Mutating an antibody Fv against an archaeal Mrr domain protein

How does an antibody grip a surface where acids, bases and greasy side chains lie side by side? Burying a charge costs it its surrounding water, and a partner that suits one residue may repel the next. This site poses that problem across the helices, strands and loops of a restriction endonuclease type IV Mrr domain-containing protein from unclassified Candidatus Bathyarchaeota.

Target sequence, possibly one domain of the protein: MTGEGLEERIARVAEKYGWEVKLRKKHGKRIQDLVLTRRGIVLVIQVKDLSSPASPRDVAQTRKDADEYVRYLLEEVLGVMIVPVLVSRGISEKAMRKARSYGVRHYTPEELEELLK

Starting Fv: VH: DVQLQESGPSLVKPSQTLSLTCSVTGDSIRYRQWSWIRKFPGNRLEYMGFVDFTGYTEYNPSLKSRISITRDTSKNQYYLDLNSVTTEDTATYYCANYSLNYWGQGTLVTVSA VL: DIVLTQSPATLSVTPGNSVSLSCRASQSVSFALHWYQQKSHESPRLLIKYRSSLMSGIPSRFSGSGSGTDFTLSINSVETEDFGMYFCQQSYEDINTFGGGTKLEIK

Here is the predicted structure of the unmutated complex.
């Protein structure tokens, strides 16, 4: 399959290993988030499908997207783990420090695919 | 394997509420998301809505004021309530998981006076 | 709502021949297009997920392609068990939509 983006690749692997997949778009924006759910774990994923490293701004957006998702959960947040995830091939050192501070997990595409198994 | 089975009345009068149950075996409904779909005479499929693992629901806008999807994790069942039915609601109703790869057998509901 | 238009509505084919079924979306659904088969008195069966990913247990004569707004399901060397209805479905939006279906029948 030519032209497969990172989001499609992640979605296929997630489905293979039993994750339920939602595709999320921000209104008026190109960026497409994935929400993957399995056994009470929710990964709220921003994919940075560019060669340039993820920036501190990308980390902040990832945290914001996860917080917005929590606001749509109406009943029980207890017993559910919401994990903000930023996927990119690289991340600057400044962004990685911000990720630790903001509770954002960073993975390369390959690292995420292994985690989904 | 996950298996789904619809149950409920096959005949409902106009203006009444159509109530269906989906019984799930082979896994707990607690940690999955669950859908209702219907097929009209003439083979048109309509996605009705889903309930997620927290109890959050989203519904097809065409049904929003009339539809309710709920669940009872202790019974491993989830439910469809469709209020104020008309003959246009005559269809085969399916329960399915969110990914739409596990489906019930379907149940025909006729809305008739 | 995203409208999925399937063509042709009916496709008559002699077993052994190959066919292609079309699904066109009113706006881009990216890669989030899926294909189902439904035989008489049965529930829909998922054949292809995400435009081209063949589900486990589905024969390799089925394949899918396309992106954005134009998608194709191909059946190489149709067998008698393949006759029935075929639907496309998009999951680009949380409230999915289905195409109107293509009936594949014996010529």
């Amino acid at each position: 399959m030519t032209g497969e983006g990172l989001e499609e690749r992640i979605a296929r692997v997630a489905e293979k290993y039993g994750w339920e997949v939602k595709l999320r778009k921000k209104h008026g924006k190109r960026i497409q988030d994935l929400v993957l759910t399995r056994r009470g774990i929710v990964l709220v994923i921003q994919v940075k499908d560019l060669s340039s490293p993820a920036s501190p701004r990308d980390v902040a957006q990832t945290r914001k997207d996860a917080d917005e998702y929590v606001r749509y959960l109406l009943e029980e947040v207890l017993g559910v783990m919401i994990v903000p995830v930023l996927v990119s091939r690289g991340i600057s050192e400044k962004a990685m420090r911000k990720a630790r501070s903001y509770g954002v997990r960073h993975y390369t595409p390959e690292e995420l695919e292994e985690l989904l198994k | 394997d996950v298996q789904l089975q619809e149950s409920g009345p096959s005949l409902v009068k106009p203006s009444q509420t159509l109530s269906l149950t989906c019984s799930v075996t082979g896994d707990s409904i607690r940690y999955r998301q669950w859908s209702w779909i219907r097929k009209f005479p003439g083979n048109r499929l309509e996605y009705m809505g889903f309930v997620d693992f927290t109890g959050y629901t989203e519904y097809n806008p065409s049904l929003k004021s009339r539809i309710s999807i709920t669940r009872d994790t202790s019974k491993n069942q989830y439910y469809l309530d469709l209020n104020s039915v008309t003959t246009e609601d005559t269809a085969t109703y399916y329960c399915a998981n969110y990914s739409l790869n596990y489906w019930g057998q379907g149940t025909l509901v006729t809305v008739s006076a | 709502d995203i409208v999925l238009t399937q063509s042709p509505a009916t496709l008559s084919v002699t077993p052994g021949n190959s066919v292609s079924l079309s699904c066109r979306a009113s706006q881009s659904v990216s890669f989030a297009l899926h294909w189902y088969q439904q035989k008489s008195h049965e529930s829909p069966r998922l054949l292809i997920k995400y435009r081209s990913s063949l589900m486990s247990g589905i024969p390799s004569r089925f394949s899918g392609s396309g992106s954005g707004t134009d998608f194709t399901l191909s059946i190489n060397s149709v067998e008698t068990e393949d006759f029935g209805m075929y639907f496309c479905q998009q999951s680009y939006e949380d409230i999915n939509t289905f195409g109107g279906g293509t009936k594949l029948e014996i010529k």

Every structure and binding outcome here comes from computational prediction, with nothing measured. Numbering runs sequentially along each chain. Binder residues are labelled heavy or light, and all others belong to the target. Each step mutates the current lead, initially the starting Fv.

Step 1. Q: Is the variant with heavy D52A, F53V and Y56R predicted to be better, worse or tied? A: Tied, so the current lead stays. In CDR-H2, heavy Val53 keeps the phenylalanine's contact with Thr37 but no longer reaches Val42 or Val80. Heavy Arg56 lies against Tyr72 and Leu73 rather than Tyr72 and Leu74, and heavy Ala52 gives up only a marginal contact. Lys22 trades a hydrogen bond with heavy Gln33 for a salt bridge with light Asp94, so gains may offset losses.

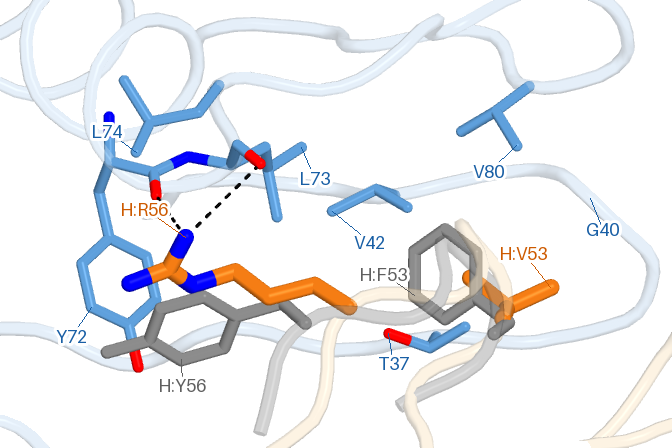
Heavy F53V and Y56R, old side chains gray and new ones orange, with target residues including Thr37, Val42 and Tyr72 in blue. Here and below, any dashes link polar atoms that lie close in one sampled model; only those that persist from model to model count as bonds in the text.

Step 2. Q: Are heavy S99N and light F31L tolerated without loss of predicted affinity? A: No, the loss is large. In the current lead, heavy Ser99 hydrogen-bonds to Glu15, and light Phe31 rests against Glu7, Glu8, Ala11 and Leu23. The variant cannot be placed reliably, so its contacts are unknown and either mutation could be responsible.

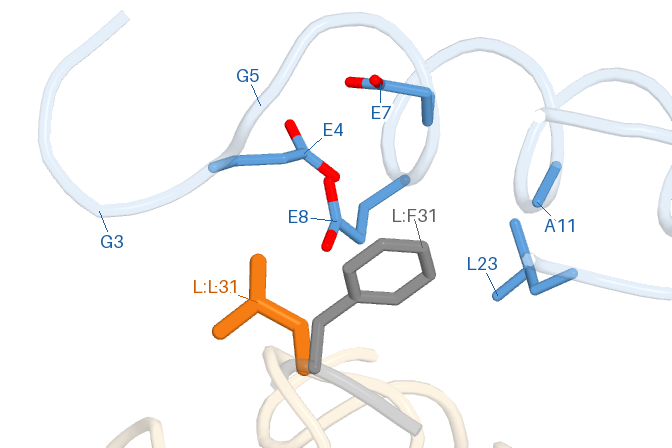
Light F31L with target Glu7, Glu8, Ala11 and Leu23.

Step 3. Q: Do heavy F50Y with light R51K and S52R bring a gain or a loss of predicted affinity? A: Neither, and they are not kept. The hydroxyl of heavy Tyr50 turns a faint contact with Lys22 into a hydrogen bond. Light Lys51 preserves the salt bridge to Glu8, and light Arg52 joins it in place of the serine's hydrogen bond to Arg12. The new polar pairs may only repay the cost of shedding water.

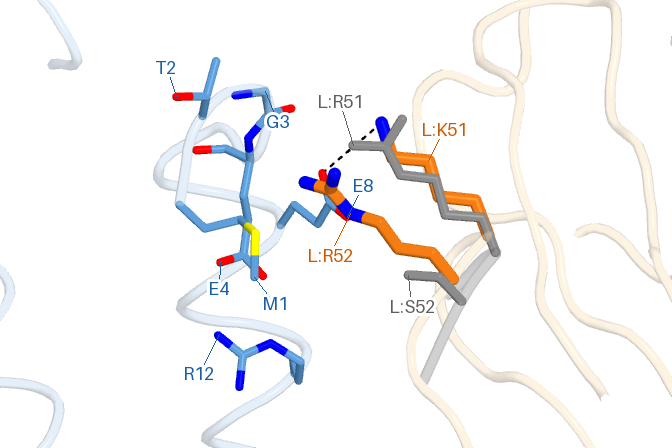
Light S52R and R51K with target Glu8 and Arg12.

Step 4. Q: Better, worse or tie: what is the prediction for heavy D27Q, Y31S and Q33N? A: Worse. In CDR-H1, neutral heavy Gln27 loses the salt bridge to Arg39, and heavy Ser31 keeps Arg39 but drops Gly40. Heavy Asn33, a carbon shorter than glutamine, still bonds to Glu20 but misses Lys22. The bond from heavy Ser99 to Glu15 also goes, so a thinner polar network is a plausible cause.

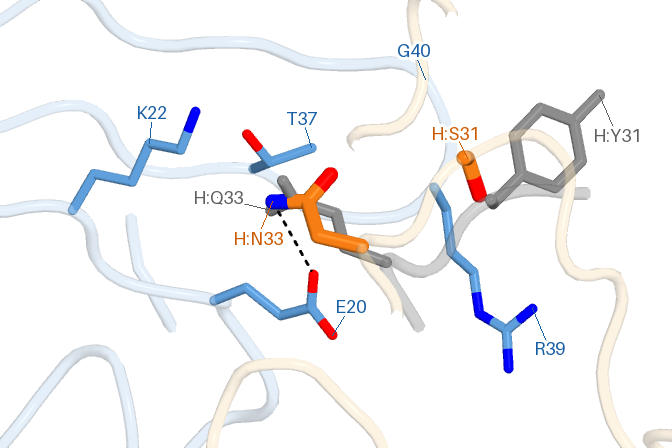
Heavy Q33N and Y31S with target Glu20, Lys22, Arg39 and Gly40.

Step 5. Q: Does modelled affinity survive heavy G55M and Y98P? A: No, it falls. Heavy position 55 has no lasting contact before or after. In CDR-H3, proline removes the ring that heavy Tyr98 lays against Lys22 and may reshape the loop. Heavy Asn97 and Leu100 now meet Glu20, while heavy Gln33 loses part of its hold there.

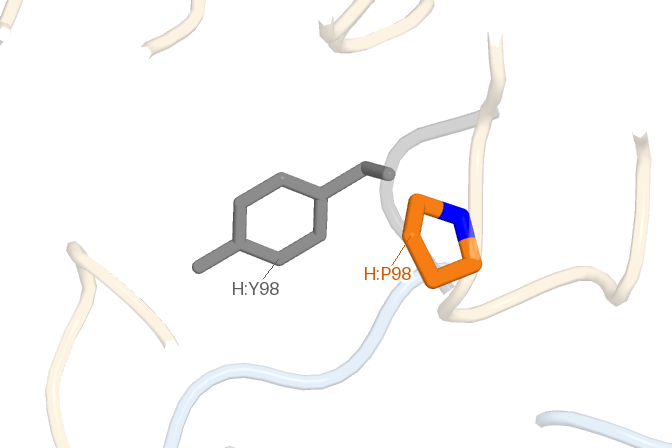
Heavy Y98P, with the old binder laid onto the new pose and no target residue near enough to draw.

Step 6. Q: Could you tell me whether heavy Y31I with light Y92R gains or loses predicted affinity? A: It does neither, and the current lead stands. Heavy Ile31 keeps the contact with Arg39 but not Gly40, suggesting that a ring is optional there. Light Arg92 trades the tyrosine's contact with Lys25 for one with Arg24, bringing like charges together at no evident net cost.

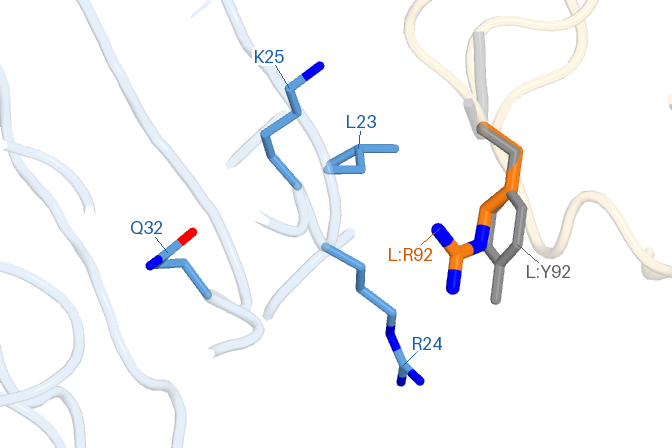
Light Y92R with target Arg24 and Lys25.

Step 7. Q: Which tag fits the prediction for heavy T54L with light Y50F and D94M: better, worse or tie? A: Worse, by a wide margin. In the current lead, light Tyr50 lies along Ala11, Arg12 and Glu15 and hydrogen-bonds to Glu15, heavy Thr54 meets Leu73, and light Asp94 grazes Lys22. Removing the tyrosine hydroxyl may matter, but the variant has no dependable pose in which to check.

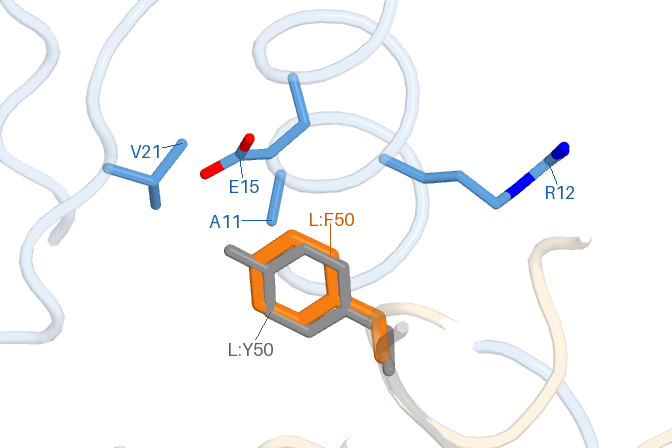
Light Y50F with target Ala11, Arg12 and Glu15.

Step 8. Q: Are light F31S and S53F tolerated without loss of computed affinity? A: No, affinity is predicted to drop. Light Ser31 abandons the phenylalanine's patch around Ala11 and Leu23 and bonds to Glu4, while light Phe53 touches Arg12 as the serine does. The binder shifts, breaking links to Arg39, Glu15 and Glu8. New contacts with Lys22, Lys26 and His27 apparently fail to compensate.

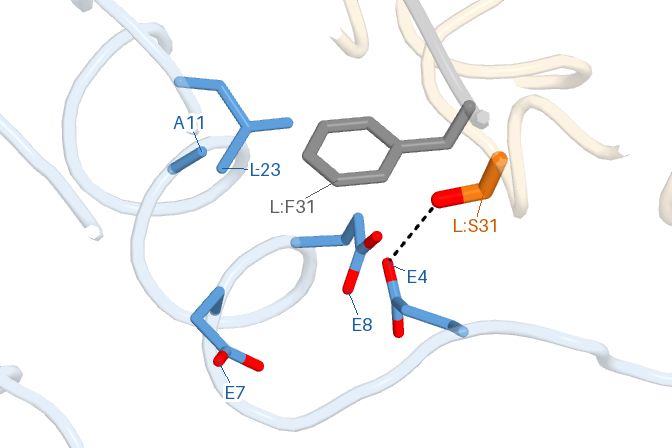
Light F31S with target Glu4, Glu8, Ala11 and Leu23.

Step 9. Q: Does predicted affinity rise or fall with heavy D52Q and F53S plus light R51T? A: It falls. Heavy Ser53 only brushes the patch that phenylalanine covers at Thr37, Val42 and Val80, and heavy position 52 stays marginal. Light Thr51 cannot form the salt bridge to Glu8. Heavy Gln33 and Ser99 also lose hydrogen bonds while heavy Glu58 pairs with Lys22, so no single cause stands out.

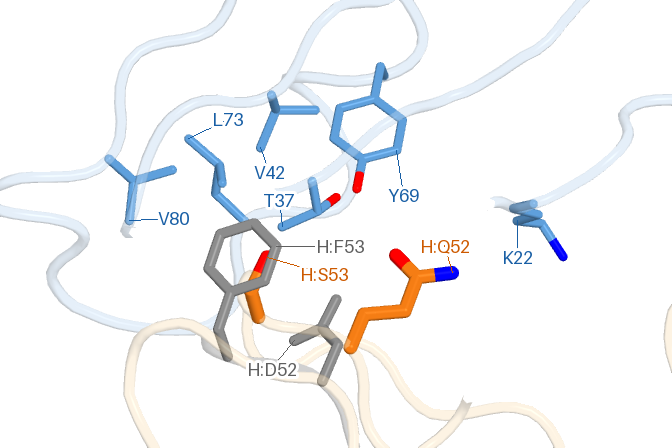
Heavy F53S and D52Q with target Lys22, Thr37, Val42 and Val80.

Step 10. Q: Is heavy G55A and S99P with light S52I modelled as better, worse or tied? A: Worse. Heavy Pro99 touches Glu15 but cannot donate the serine's hydrogen bond, light Ile52 loses the bond to Arg12, and heavy Ala55 just reaches Glu76. Heavy Gln33 also loosens on Glu20. These polar losses seem to outweigh new bonds to Val21 and Lys22.

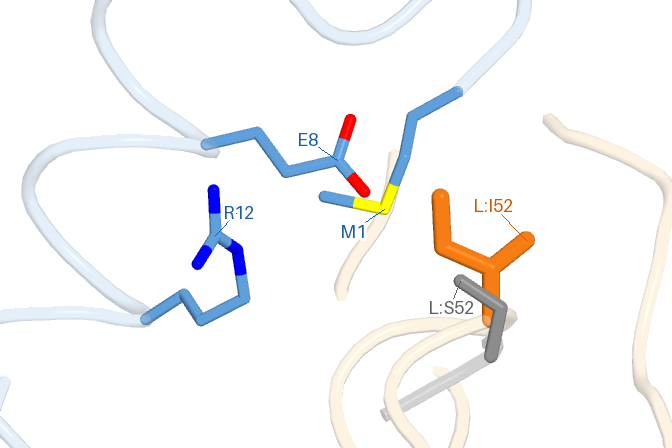
Light S52I with target Met1, Glu8 and Arg12.

Step 11. Q: Are heavy R30Y and Y31F with light S53L tolerated? A: Yes, with predicted affinity about unchanged, though they are not carried forward. Heavy Tyr30 bonds to the backbone of Leu78, where the arginine has no stable partner. Heavy Phe31 adds Val80 to the contacts with Arg39 and Gly40, and light Leu53 stays against Arg12. The contacts do not explain why nothing is gained.

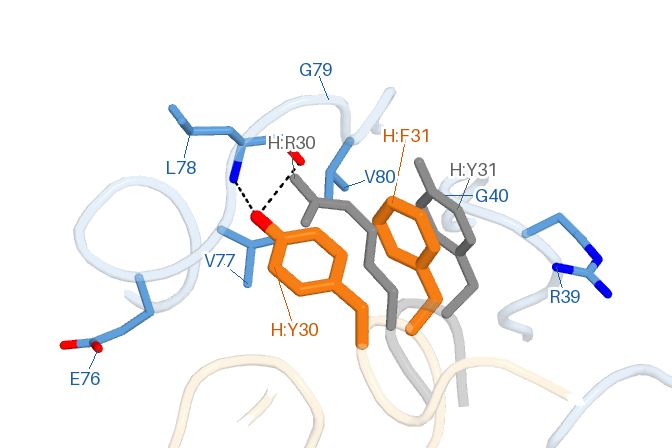
Heavy Y31F and R30Y with target Arg39, Gly40, Leu78 and Val80.

Step 12. Q: Better, worse or tie for heavy Q33A and T54W with light F31N? A: Predicted to be far worse, and no trustworthy pose emerges. Alanine lacks the amide that heavy Gln33 offers Glu20 and Lys22, tryptophan may crowd the place of heavy Thr54 beside Leu73, and asparagine lacks the broad nonpolar face of light Phe31. Any of these could contribute.

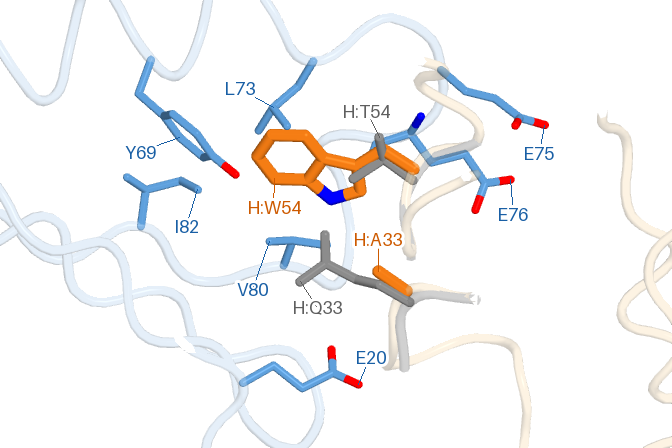
Heavy T54W and Q33A, with the variant laid onto the earlier design's pose, near target Glu20, Leu73 and Glu76.

Step 13. Q: Can the current lead take heavy R32N and light Y92F without losing predicted affinity? A: No, it loses affinity in the model. Heavy Asn32 touches Glu20 as the arginine does, and light Phe92 keeps Lys25 while adding target Lys29 and Ile31. These contacts leave the result unexplained, although removing a positive charge near Glu20 may play a part.

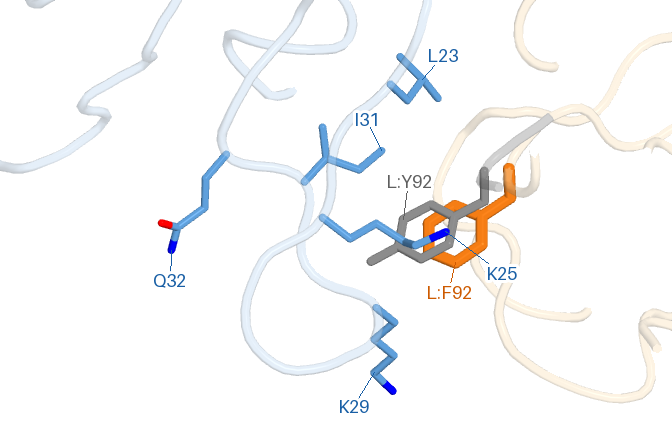
Light Y92F with target Lys25, Lys29 and Ile31.

Step 14. Q: Is affinity expected to rise or fall with heavy Y31V plus light F31Q and Y50D? A: To fall sharply. The mutations remove the heavy-chain ring beside Arg39 and both light-chain rings around Ala11, and the new binding arrangement is too uncertain to read. Aspartate might also repel Glu15, to which light Tyr50 bonds.

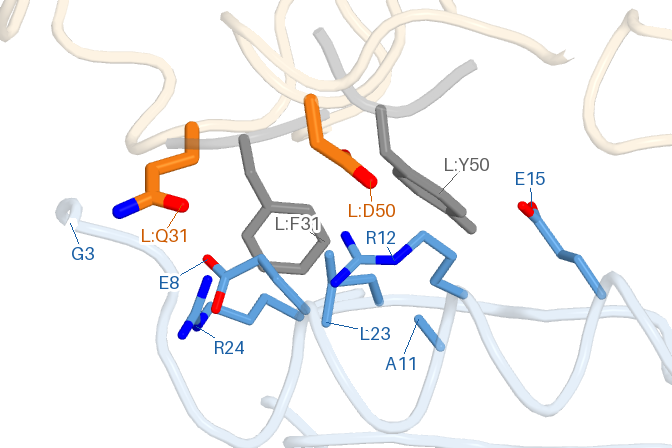
Light F31Q and Y50D with target Glu8, Ala11, Arg12 and Glu15.

Step 15. Q: Is heavy Y98F with light S52Q predicted to be better, worse or tied? A: Better, and this variant becomes the current lead. Heavy Phe98 keeps a ring against Lys22. Light Gln52 exchanges the serine's bond to Arg12 for contact with Met1 and hydrogen bonds to Glu8 and the Thr2 backbone. Light Arg51 also bonds to that backbone and escapes the like charge of Arg12. The longer reach of glutamine plausibly helps, but neither mutation is tested alone.

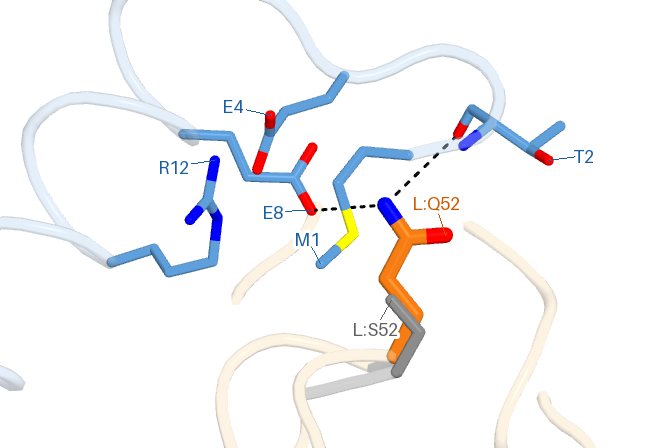
Light S52Q with target Met1, Thr2, Glu8 and Arg12.

Step 16. Q: Are heavy Q33W and light S53E tolerated without loss of modelled affinity? A: No, it declines. Heavy Trp33 spreads over Glu20, Val21, Lys22, Val35 and Thr37 but makes none of the glutamine's hydrogen bonds, and heavy Ser99 loses its bond to Glu15. Light Glu53 turns a simple contact with Arg12 into a salt bridge, and heavy Arg32 pairs with Glu20, apparently without making up the difference.

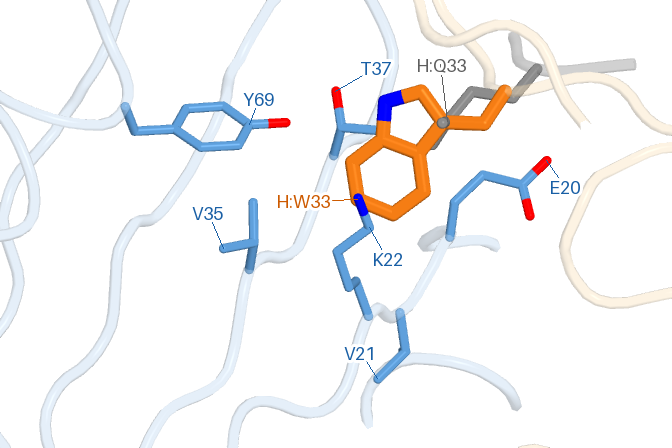
Heavy Q33W with target Glu20, Val21, Lys22, Val35 and Thr37.

Step 17. Q: Does heavy Q33W with light E93R gain or lose predicted affinity? A: It loses. Heavy Trp33 again replaces hydrogen bonds with packing, here against Lys22, Val35 and Thr37, and light Arg93 gives up a slight touch on Lys25. The links from heavy Asp27 to Arg39 and heavy Ser99 to Glu15 disappear. Tryptophan, shared with the previous step, is the likelier cause.

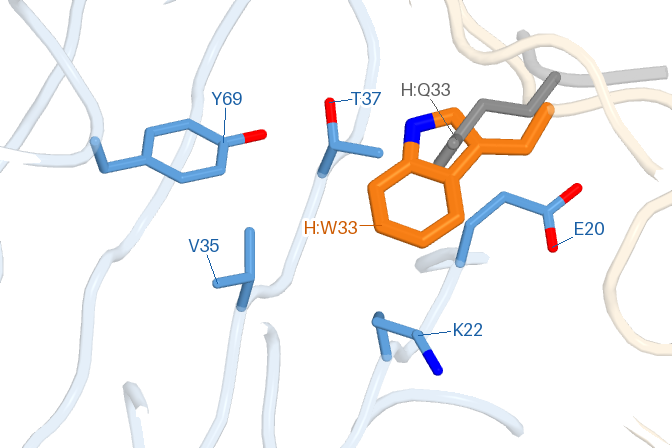
Heavy Q33W with target Glu20, Lys22, Val35 and Thr37.

Step 18. Q: Can the current lead take heavy F53S and Y56K with light Y92Q without losing predicted affinity? A: Yes, it even improves, and the mutations are kept. Heavy Lys56 leaves the tyrosine's contact with Leu74 to lie along Tyr72 and Leu73 and bond to the Tyr72 backbone. Heavy Glu58 gains a hydrogen bond to Tyr72, and heavy Thr54 meets Glu76. Heavy Ser53 sheds nearly all packing with Thr37, Val42 and Val80, while light Gln92 loses bonds to Lys25 and Lys29 and merely skims the surface. A better seat for CDR-H2 may outweigh these losses, but the credit cannot be divided.

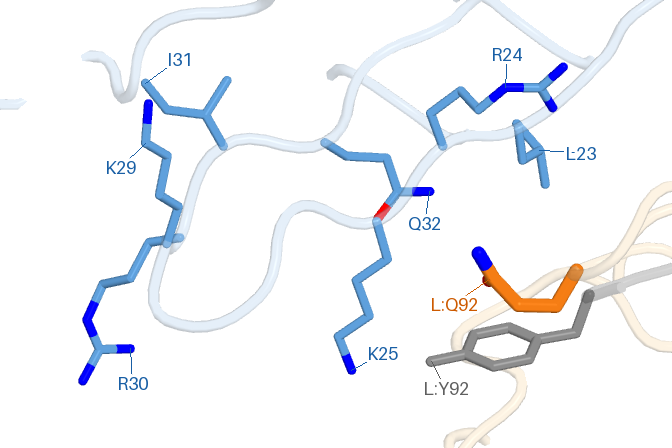
Light Y92Q with target Arg24, Lys25, Lys29 and Ile31.

The best design overall comes from step 18 and carries heavy F53S, Y56K and Y98F with light S52Q and Y92Q. It is predicted to be far better than the start, and its interface is modelled with confidence.

Final sequence: VH: DVQLQESGPSLVKPSQTLSLTCSVTGDSIRYRQWSWIRKFPGNRLEYMGFVDSTGKTEYNPSLKSRISITRDTSKNQYYLDLNSVTTEDTATYYCANFSLNYWGQGTLVTVSA VL: DIVLTQSPATLSVTPGNSVSLSCRASQSVSFALHWYQQKSHESPRLLIKYRQSLMSGIPSRFSGSGSGTDFTLSINSVETEDFGMYFCQQSQEDINTFGGGTKLEIK

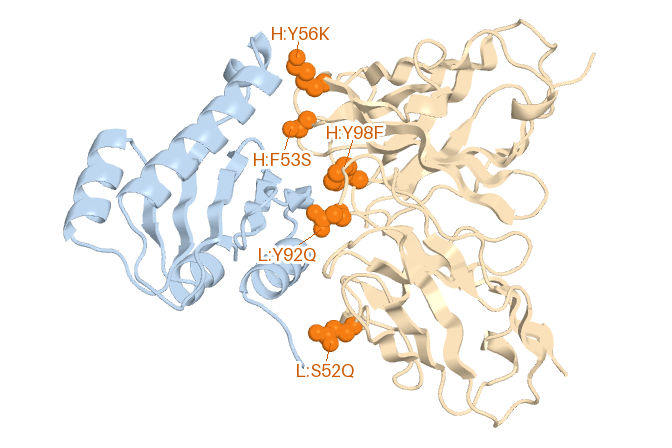
The whole final complex, with the target pale blue, the binder pale orange and side chains that differ from the start as orange spheres.

What does this target want from a binder? Since every step combines mutations, the answer for any one position is an inference. On the helix bearing Glu8, Ala11 and Glu15, the predictions favor aromatic faces bordered by polar partners. Light Phe31 and Tyr50 supply the rings, light Arg51 and Lys49 pair with Glu8 and Glu15 respectively, and heavy Ser99 offers Glu15 a small hydrogen-bond donor. A long neutral amide at light position 52 extends this network to the start of the target chain.

At Glu20 and Lys22, the predictions favor heavy Gln33, whose amide can bond to both acid and base, beside a ring at heavy position 98. Near Tyr72 they favor compact heavy Thr54 with the flexible, polar heavy Lys56 and Glu58. Rings appear dispensable at heavy positions 31 and 53 and light position 92, depending on the accompanying mutations.

The predictions disfavor variants that replace light Phe31, light Tyr50 or heavy Gln33, put proline in CDR-H3, enlarge heavy Thr54, or break the bond from heavy Ser99 to Glu15. They favor preserving this core over adding bulk or salt bridges at its expense.